Client: The target is a thioredoxin family protein from a Gemmatimonadota bacterium: MKSCSVELVYFSGCPNAGLARDNIRAALLEVGRDDRWVEWDQEEAATPARYKPFSSPTVLVNGQDVQDVMGSPGTGMGRSCRAGDTPSVHQIVKAIRGNG
The starting nanobody, numbered sequentially, is: QVQLQESGGGLVQAGGSLTLSCAVSGLTSSNNPTGWFRQAPGKEREFVAAIISPNGITYYTDSVKGRFTISRDNAKNTVFLQMNSLKPEDTAVYYCAAEALGGVIMVGRESYYKYWGQGTQVTVSS

Predicted starting complex, target first:
């Protein structure tokens, strides 16, 4: 199985980051991967600039937002924290399996 | 028990290159997330680079991307930082840091790393 990176981008005041973590863990279990991923807190100075414009929470697989593949409208909201924007287990599994 | 030993620091002219080494001992796996941080005089310590998997997944702070390369030799339990095109603003004490396996990886966060070396000085003269 090809290695792939999984990254969670969030800001610390966003209550939906916990659900995203649960969903990442469930997705990694389903595909048979270890349960490690990288997190970027958008409010930390050490976080590279490329992560700052994402909505919270955003899950990236190999650097690509798993929700960009789901046909959402092209109306990016900029930084936001909405429960309905939390990536699902299915979206994460699909992205890990390389299906674009 | 866990020990990180940096080496390779020194004085170098601007535009030059240096390779830092971090020998890691006392950890149960050679794949522990390992990173480099640096602290210039009068400044807070800042993230430089990290390597987080055996497949060479790496991260860099923006100011060093394209100039610095982090790598790992798992057989020697050693992490390297190749620094090219050095600038006077790269002058700092460079620290190697590592975490035990498990859990979420917070690449640029100092509190994520449990183990720290003593630091090695890099001085870049103009």
């Amino acid at each position: 199985m090809k290695s792939c990176s999984v990254e969670l981008v969030y800001f610390s005041g966003c209550p939906n980051a916990g659900l995203a973590r649960d969903n990442i863990r469930a997705a990694l279990l389903e595909v048979g991967r270890d349960d490690r991923w990288v997190e970027w807190d958008q409010e930390e100075a050490a976080t590279p600039a490329r992560y700052k414009p994402f909505s919270s929470p955003t899950v990236l697989v190999n650097g690509q937002d798993v929700q960009d593949v789901m046909g959402s409208p092209g109306t990016g909201m900029g930084r936001s924290c909405r429960a309905g924007d939390t990536p699902s287990v299915h979206q994460i599994v699909k992205a890990i399996r390389g299906n674009g | 028990q866990v020990q990180l030993q940096e080496s390779g620091g020194g004085l170098v002219q601007a535009g030059g290159s240096l390779t830092l080494s971090c020998a890691v001992s006392g950890l149960t796996s050679s794949n522990n997330p390992t990173g480099w941080f640096r602290q210039a005089p009068g400044k807070e310590r800042e993230f430089v680079a990290a390597i987080i998997s055996p497949n060479g997944i790496t991260y860099y702070t923006d100011s060093v991307k394209g100039r610095f390369t982090i790598s790992r030799d798992n057989a020697k339990n050693t992490v390297f930082l190749q620094m090219n095109s050095l600038k006077p603003e790269d002058t700092a004490v460079y620290y190697c840091a590592a975490e035990a396996l498990g859990g979420v990886i917070m690449v640029g966060r100092e509190s994520y790393y449990k183990y720290w070396g003593q630091g090695t000085q890099v001085t870049v003269s103009s």

Consultant: The structures and binding effects here are all predictions from modelled interfaces, with nothing measured.

Client: What does Y59W+G108D do?

Consultant: Predicted affinity falls sharply, and no reliable pose emerges. In the starting design, our reference, CDR2's Tyr59 rests against the target's Glu7, Val38 and Trp40, while CDR3's Gly108 grazes Trp40 and Ala46. Tryptophan may be too bulky, or aspartate may be repelled by this acidic surface, but the pair doesn't separate those possibilities.

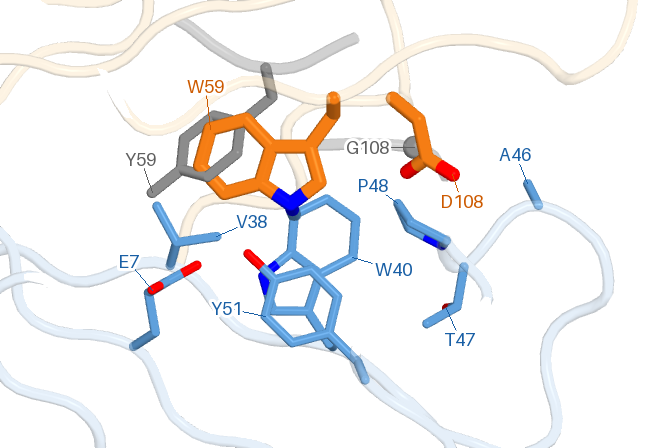
Y59W+G108D near target Glu7, Val38, Trp40 and Ala46, with old side chains gray, new ones orange and target residues blue. Only one of the repeated predictions is pictured each time, with dashes for its possible hydrogen bonds; the text counts only contacts that most of the models share.

Client: And G108S alone?

Consultant: The modelled interaction holds steady. Serine settles against the target's Ala46, which glycine only brushed. Elsewhere, binder Met106 meets Glu39, and the target's Arg36 gains a salt bridge from Glu99 and a hydrogen bond from Gly103's backbone. A small side chain evidently fits, though the extra contacts bring no clear benefit. The reference is unchanged.

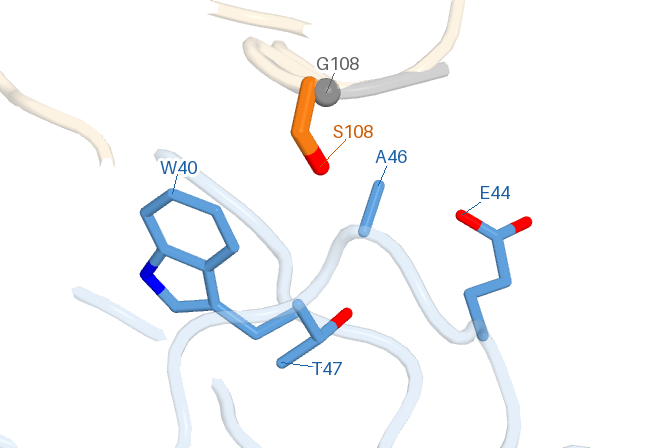
G108S beside target Trp40 and Ala46.

Client: What about N55G, in CDR2?

Consultant: Predicted affinity is about the same. Asn55 lay against the target's Ser3; glycine gives that up, and binder Ile57 takes over. The same bonds to Arg36 appear again. The asparagine seems dispensable, but the mutation isn't kept.

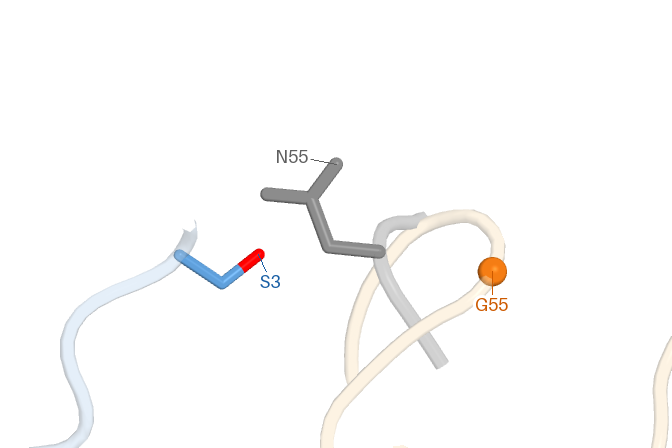
N55G next to target Ser3.

Client: How does I52R+R109I fare?

Consultant: The modelled interaction gets much weaker, with no dependable pose. Arg109 in CDR3 formed salt bridges with the target's Asp41 and Glu44, which isoleucine cannot make. In CDR2, Ile52 only skimmed Val38, and arginine puts a long, charged chain by that hydrophobic residue. Either change could be costly.

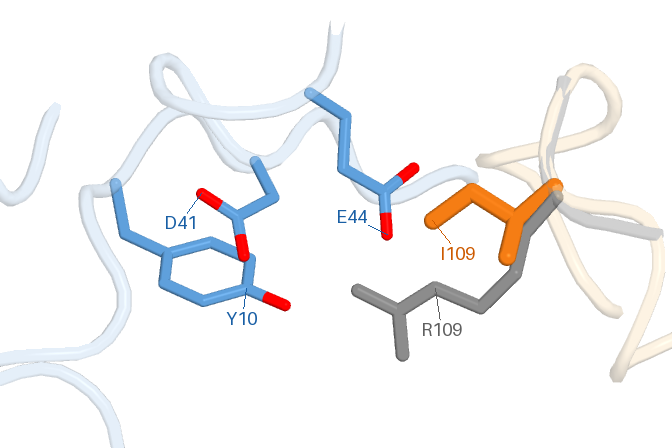
R109I laid onto the earlier design's pose, near target Asp41 and Glu44.

Client: Suppose we make N31W+I52Q?

Consultant: Predicted affinity falls, and the binder's placement is uncertain. Asn31 in CDR1 was at the fringe of the target's Arg36, as Ile52 was of Val38. Such light contacts don't explain the loss. The added bulk or polarity might disturb the binder's own loops.

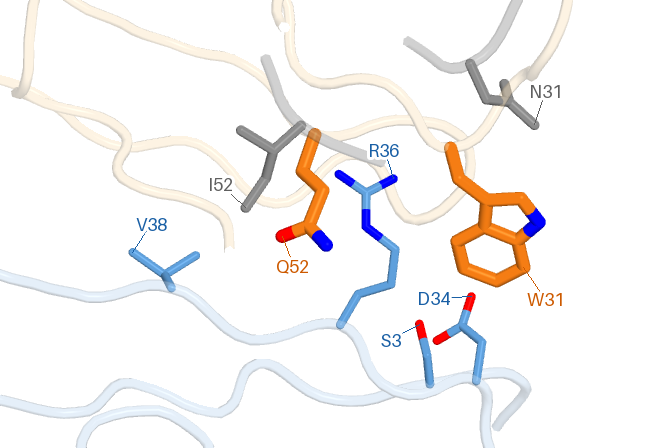
N31W+I52Q with target Arg36 and Val38.

Client: What happens with V107P, in CDR3?

Consultant: Predicted affinity rises greatly, and this mutant becomes the reference. Proline lies against the target's Val38 and Trp40, just as valine did. Nearby, binder Ile105 pairs backbone to backbone with Trp37 and Glu39, along the edge of a target strand. Proline restricts backbone rotation, so it may hold CDR3 in a shape suited to that pairing.

Glu99, Gly103 and Tyr112 also gain bonds to the target's Arg36. The first two appeared in neutral mutants too, so they are unlikely to account for the gain.

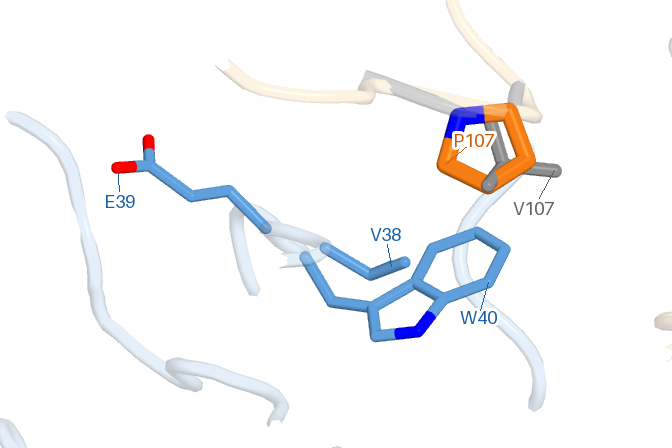
V107P beside target Val38, Glu39 and Trp40.

Client: From there, what about Y59P+R109T?

Consultant: The modelled interaction gets weaker. In this reference, Tyr59 hydrogen-bonds to the target's Glu7 while covering Val38 and Trp40; proline keeps only Trp40. Threonine at 109 has no lasting contact, so both salt bridges go. Binder Phe47 picks up Ala46, apparently too little to offset the loss of reach and charge.

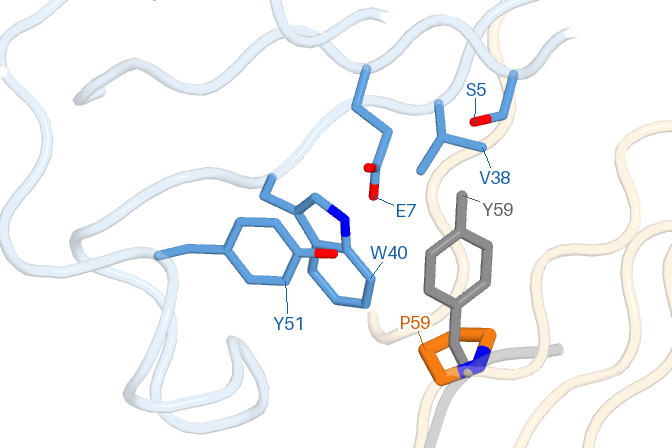
Y59P near target Glu7, Val38 and Trp40.

Client: And G108F+Y112S, both in CDR3?

Consultant: Predicted affinity drops steeply, and the model finds no convincing pose. Phenylalanine may crowd the space by the target's Trp40 and Ala46, where serine fitted. Meanwhile, serine at 112 is probably too short to reproduce tyrosine's hydrogen bond to Arg36. Neither effect is isolated.

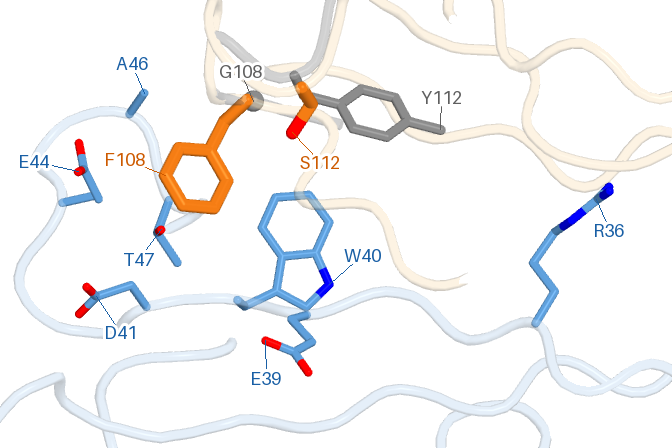
G108F+Y112S with target Arg36, Trp40 and Ala46.

Client: What does M106R+P107V give?

Consultant: A far weaker modelled interaction. Met106 hardly reached the target's Glu39, whereas arginine forms a salt bridge with it and a hydrogen bond to Tyr10. Valine retains the Val38 and Trp40 contacts, but binder Tyr59 loses its hydrogen bond to Glu7. Undoing the helpful proline is the likely cost, although arginine's own effect is unknown. New bonds alone don't guarantee a better design.

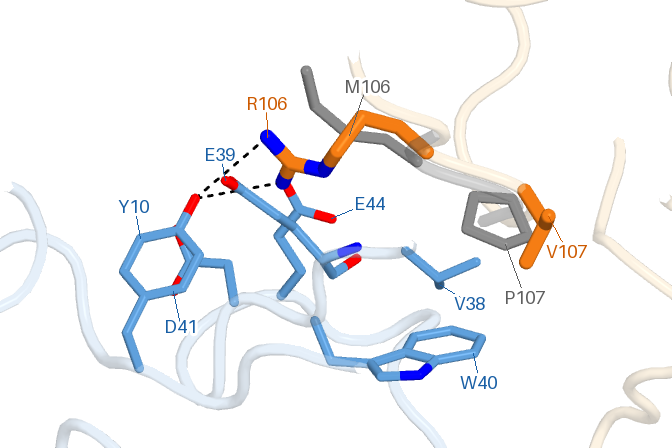
M106R+P107V near target Tyr10, Val38, Glu39 and Trp40.

Client: How about G102S+G103T, earlier in CDR3?

Consultant: Predicted affinity rises, making this the reference. Ser102 only grazes the target's Arg36, as glycine did. Position 103 trades its backbone bond to Arg36 for a backbone pairing with Trp37, and the threonine nestles against Asp35 and Trp37. Threonine favors extended backbones, so it plausibly lengthens the strand pairing, though the two mutations share the credit. The gain comes despite Glu99 and Tyr112 losing their bonds to Arg36.

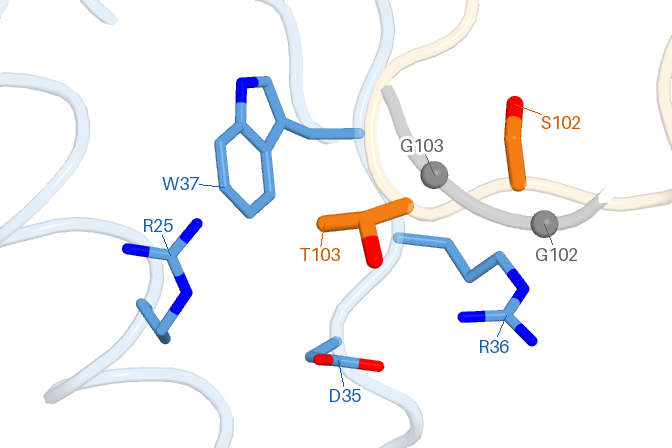
G102S+G103T beside target Asp35, Arg36 and Trp37.

Client: What if the only mutation is R109H?

Consultant: The modelled interaction weakens drastically. Arginine bridged the target's Asp41 and Glu44, while histidine, shorter and mostly uncharged, scarcely reaches Glu44. As a single mutation, this is direct evidence for Arg109's importance, probably through both length and positive charge.

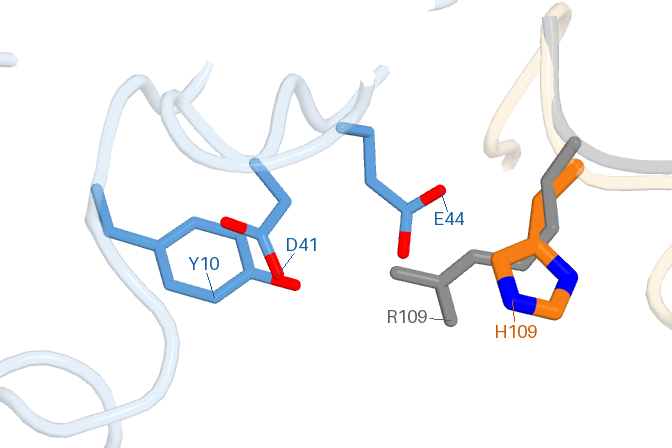
R109H near target Asp41 and Glu44.

Client: And S102G+G108V?

Consultant: Predicted affinity falls a long way. Position 102 stays marginal to the target's Arg36, and valine presses on Trp40 and Ala46 more than glycine did. Glu99 regains its salt bridge, but Thr103 loses its Asp35 contact and its backbone pairing with Trp37, and Tyr59 its hydrogen bond to Glu7. The branched valine may lever the loop out of position, or the restored glycine may loosen it.

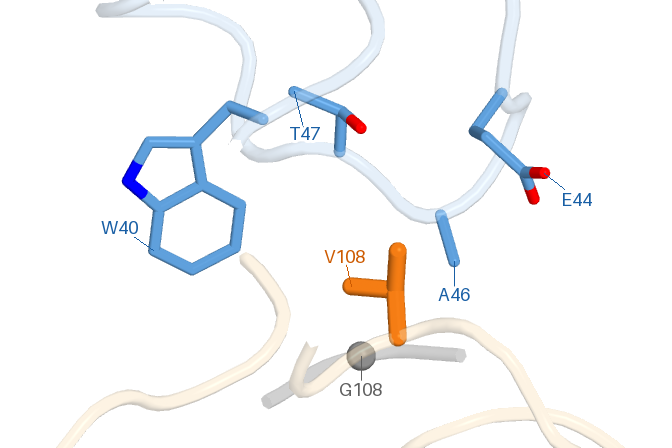
G108V beside target Trp40 and Ala46.

Client: What comes of Y59H+G108F?

Consultant: A large fall in predicted affinity, without a trustworthy pose. Histidine's smaller ring may not span the target's Glu7, Val38 and Trp40 as tyrosine does, and phenylalanine again replaces the tiny glycine near Ala46. Crowding would fit both Phe108 mutants, but each carries a second change.

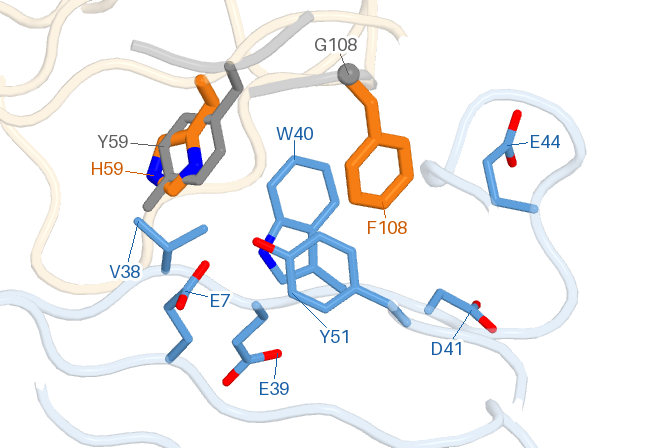
Y59H+G108F near target Glu7, Val38 and Trp40.

Client: What about A100T+M106H+G108S, all in CDR3?

Consultant: The modelled interaction gets stronger, and we carry all three forward. His106 sits against the target's Glu39, which methionine only brushed, and a polar ring may suit that acidic neighbor. Ser108 rests on Ala46, while position 100 has no stable target contact before or after. G108S was neutral on the starting design, which hints at the other two, without settling it.

There are losses as well: Tyr59's hydrogen bond to Glu7, framework Asp62's contact with Pro48, and Arg109's bridge to Asp41. The contacts therefore explain the gain only partly.

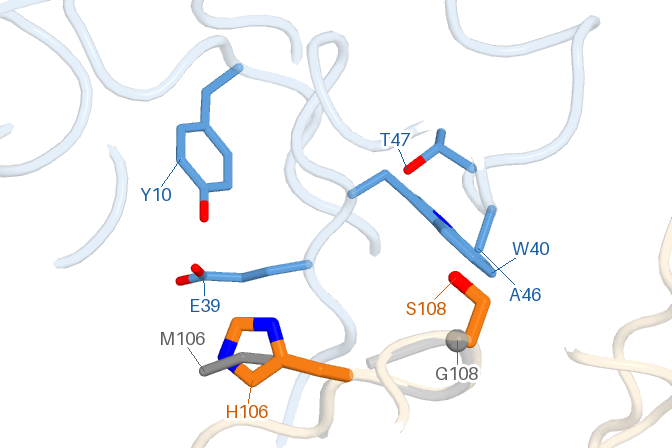
G108S and M106H near target Glu39, Trp40 and Ala46.

Client: Does I57L, in CDR2, change anything?

Consultant: Predicted affinity stays level. Leucine lies against the target's Ser5 as isoleucine did, although binder Tyr59 slips off Glu7. This spot seems to accept either hydrophobic shape, and the reference keeps isoleucine.

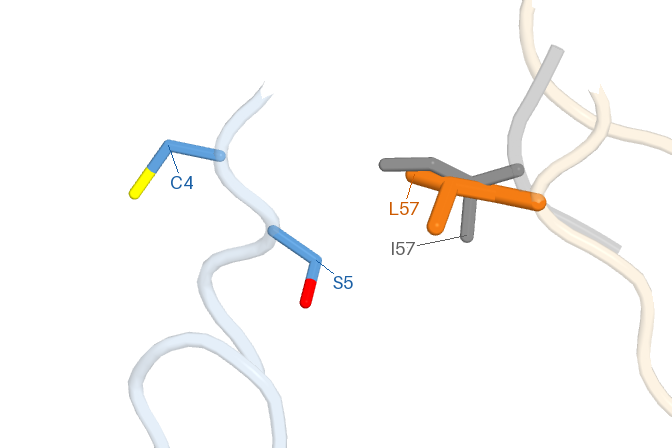
I57L beside target Cys4 and Ser5.

Client: And Y112F?

Consultant: The modelled interaction is essentially unchanged. Tyr112 no longer has a persistent target contact in this reference, and phenylalanine makes none either. The hydroxyl appears unnecessary here, but removing it gains nothing, so tyrosine stays.

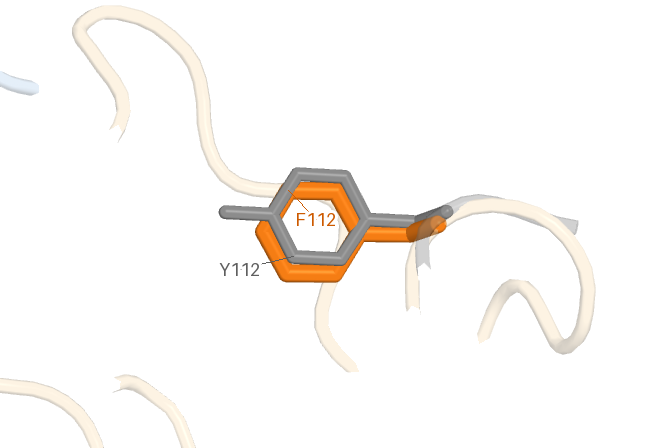
Y112F, with no target residue close enough to be drawn.

Client: What does Y59L+H106F+R109Y do?

Consultant: Predicted affinity plunges, and no pose is reliable. Leucine removes the ring lying on the target's Glu7, Val38 and Trp40, phenylalanine puts a nonpolar ring by Glu39, and tyrosine cannot keep the salt bridge to Glu44. Given R109H, losing arginine could suffice, but all three may contribute.

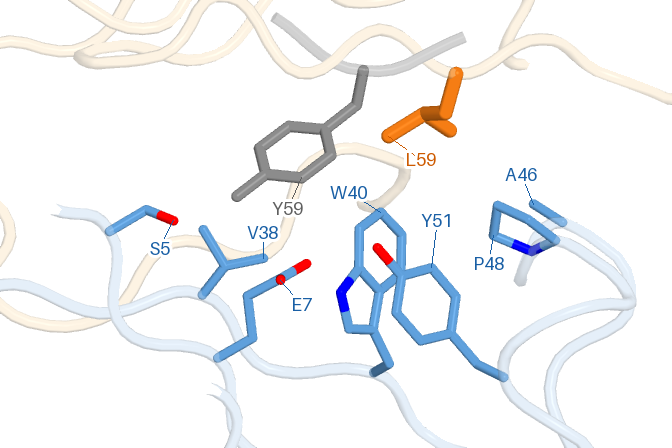
Y59L near target Glu7, Val38 and Trp40.

Client: And Y59L+T103M+S108Y?

Consultant: The modelled interaction becomes far weaker, with the placement unresolved. Tyr59's broad contact is again at stake. Methionine replaces the compact threonine against the target's Asp35 and Trp37, and tyrosine brings a large ring to where serine met Ala46. Crowding at 108 is plausible, but no single mutation can be blamed.

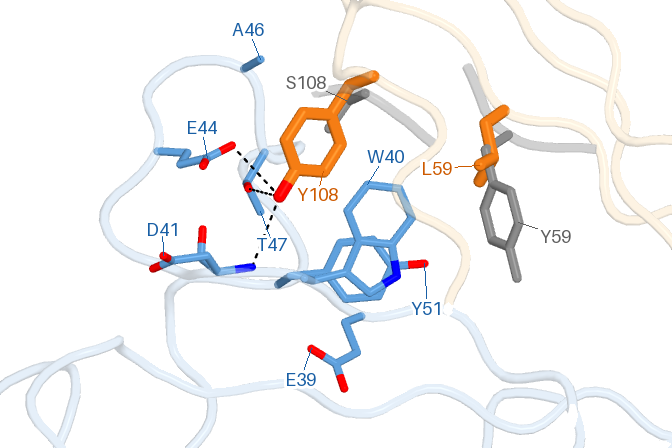
S108Y and Y59L near target Trp40, Ala46 and Tyr51.

Client: Which design comes out best overall?

Consultant: The one carrying A100T+G102S+G103T+M106H+V107P+G108S. Its predicted affinity is far above the starting design's, and its interface is modelled with confidence.

Its sequence is: QVQLQESGGGLVQAGGSLTLSCAVSGLTSSNNPTGWFRQAPGKEREFVAAIISPNGITYYTDSVKGRFTISRDNAKNTVFLQMNSLKPEDTAVYYCAAETLSTVIHPSRESYYKYWGQGTQVTVSS

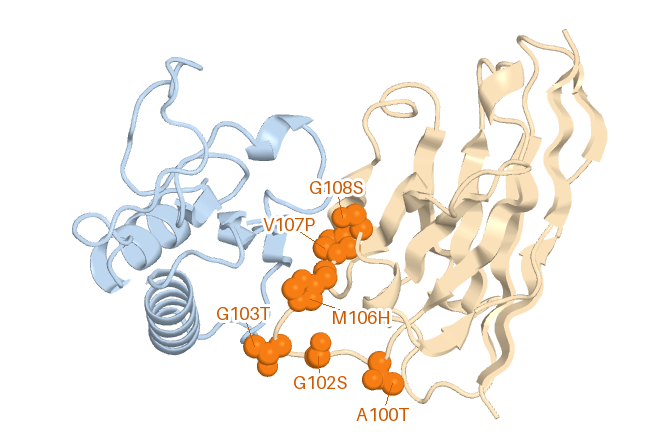
The whole final complex, with the target pale blue, the binder pale orange and side chains that differ from the start as orange spheres.

Client: So what does this target want from a binder?

Consultant: The predictions favor a CDR3 running along the target's Trp37 to Trp40 stretch. Binder Thr103 and Ile105 supply the backbone pairing, with hydrophobic Val104 against Trp37 and Glu39. Proline at 107, over Val38 and Trp40, is the clearest single gain, and arginine at 109, reaching Glu44, is the clearest requirement. Ser102 with Thr103, and the polar His106 facing Glu39, belong to favorable combinations.

Outside CDR3, Tyr59 provides an aromatic ring across the target's Glu7, Val38 and Trp40, and Asp62 hydrogen-bonds to Ala49's backbone. Positions 55, 57 and 112 tolerate the single changes tried.

The predictions argue against giving up Arg109 or Pro107. They also discourage replacing Tyr59 or Ile52, or putting anything larger than serine at 108, although those changes always came with others. Extra bonds to the target's Arg36 seem a poor thing to chase, since they come and go without tracking predicted affinity.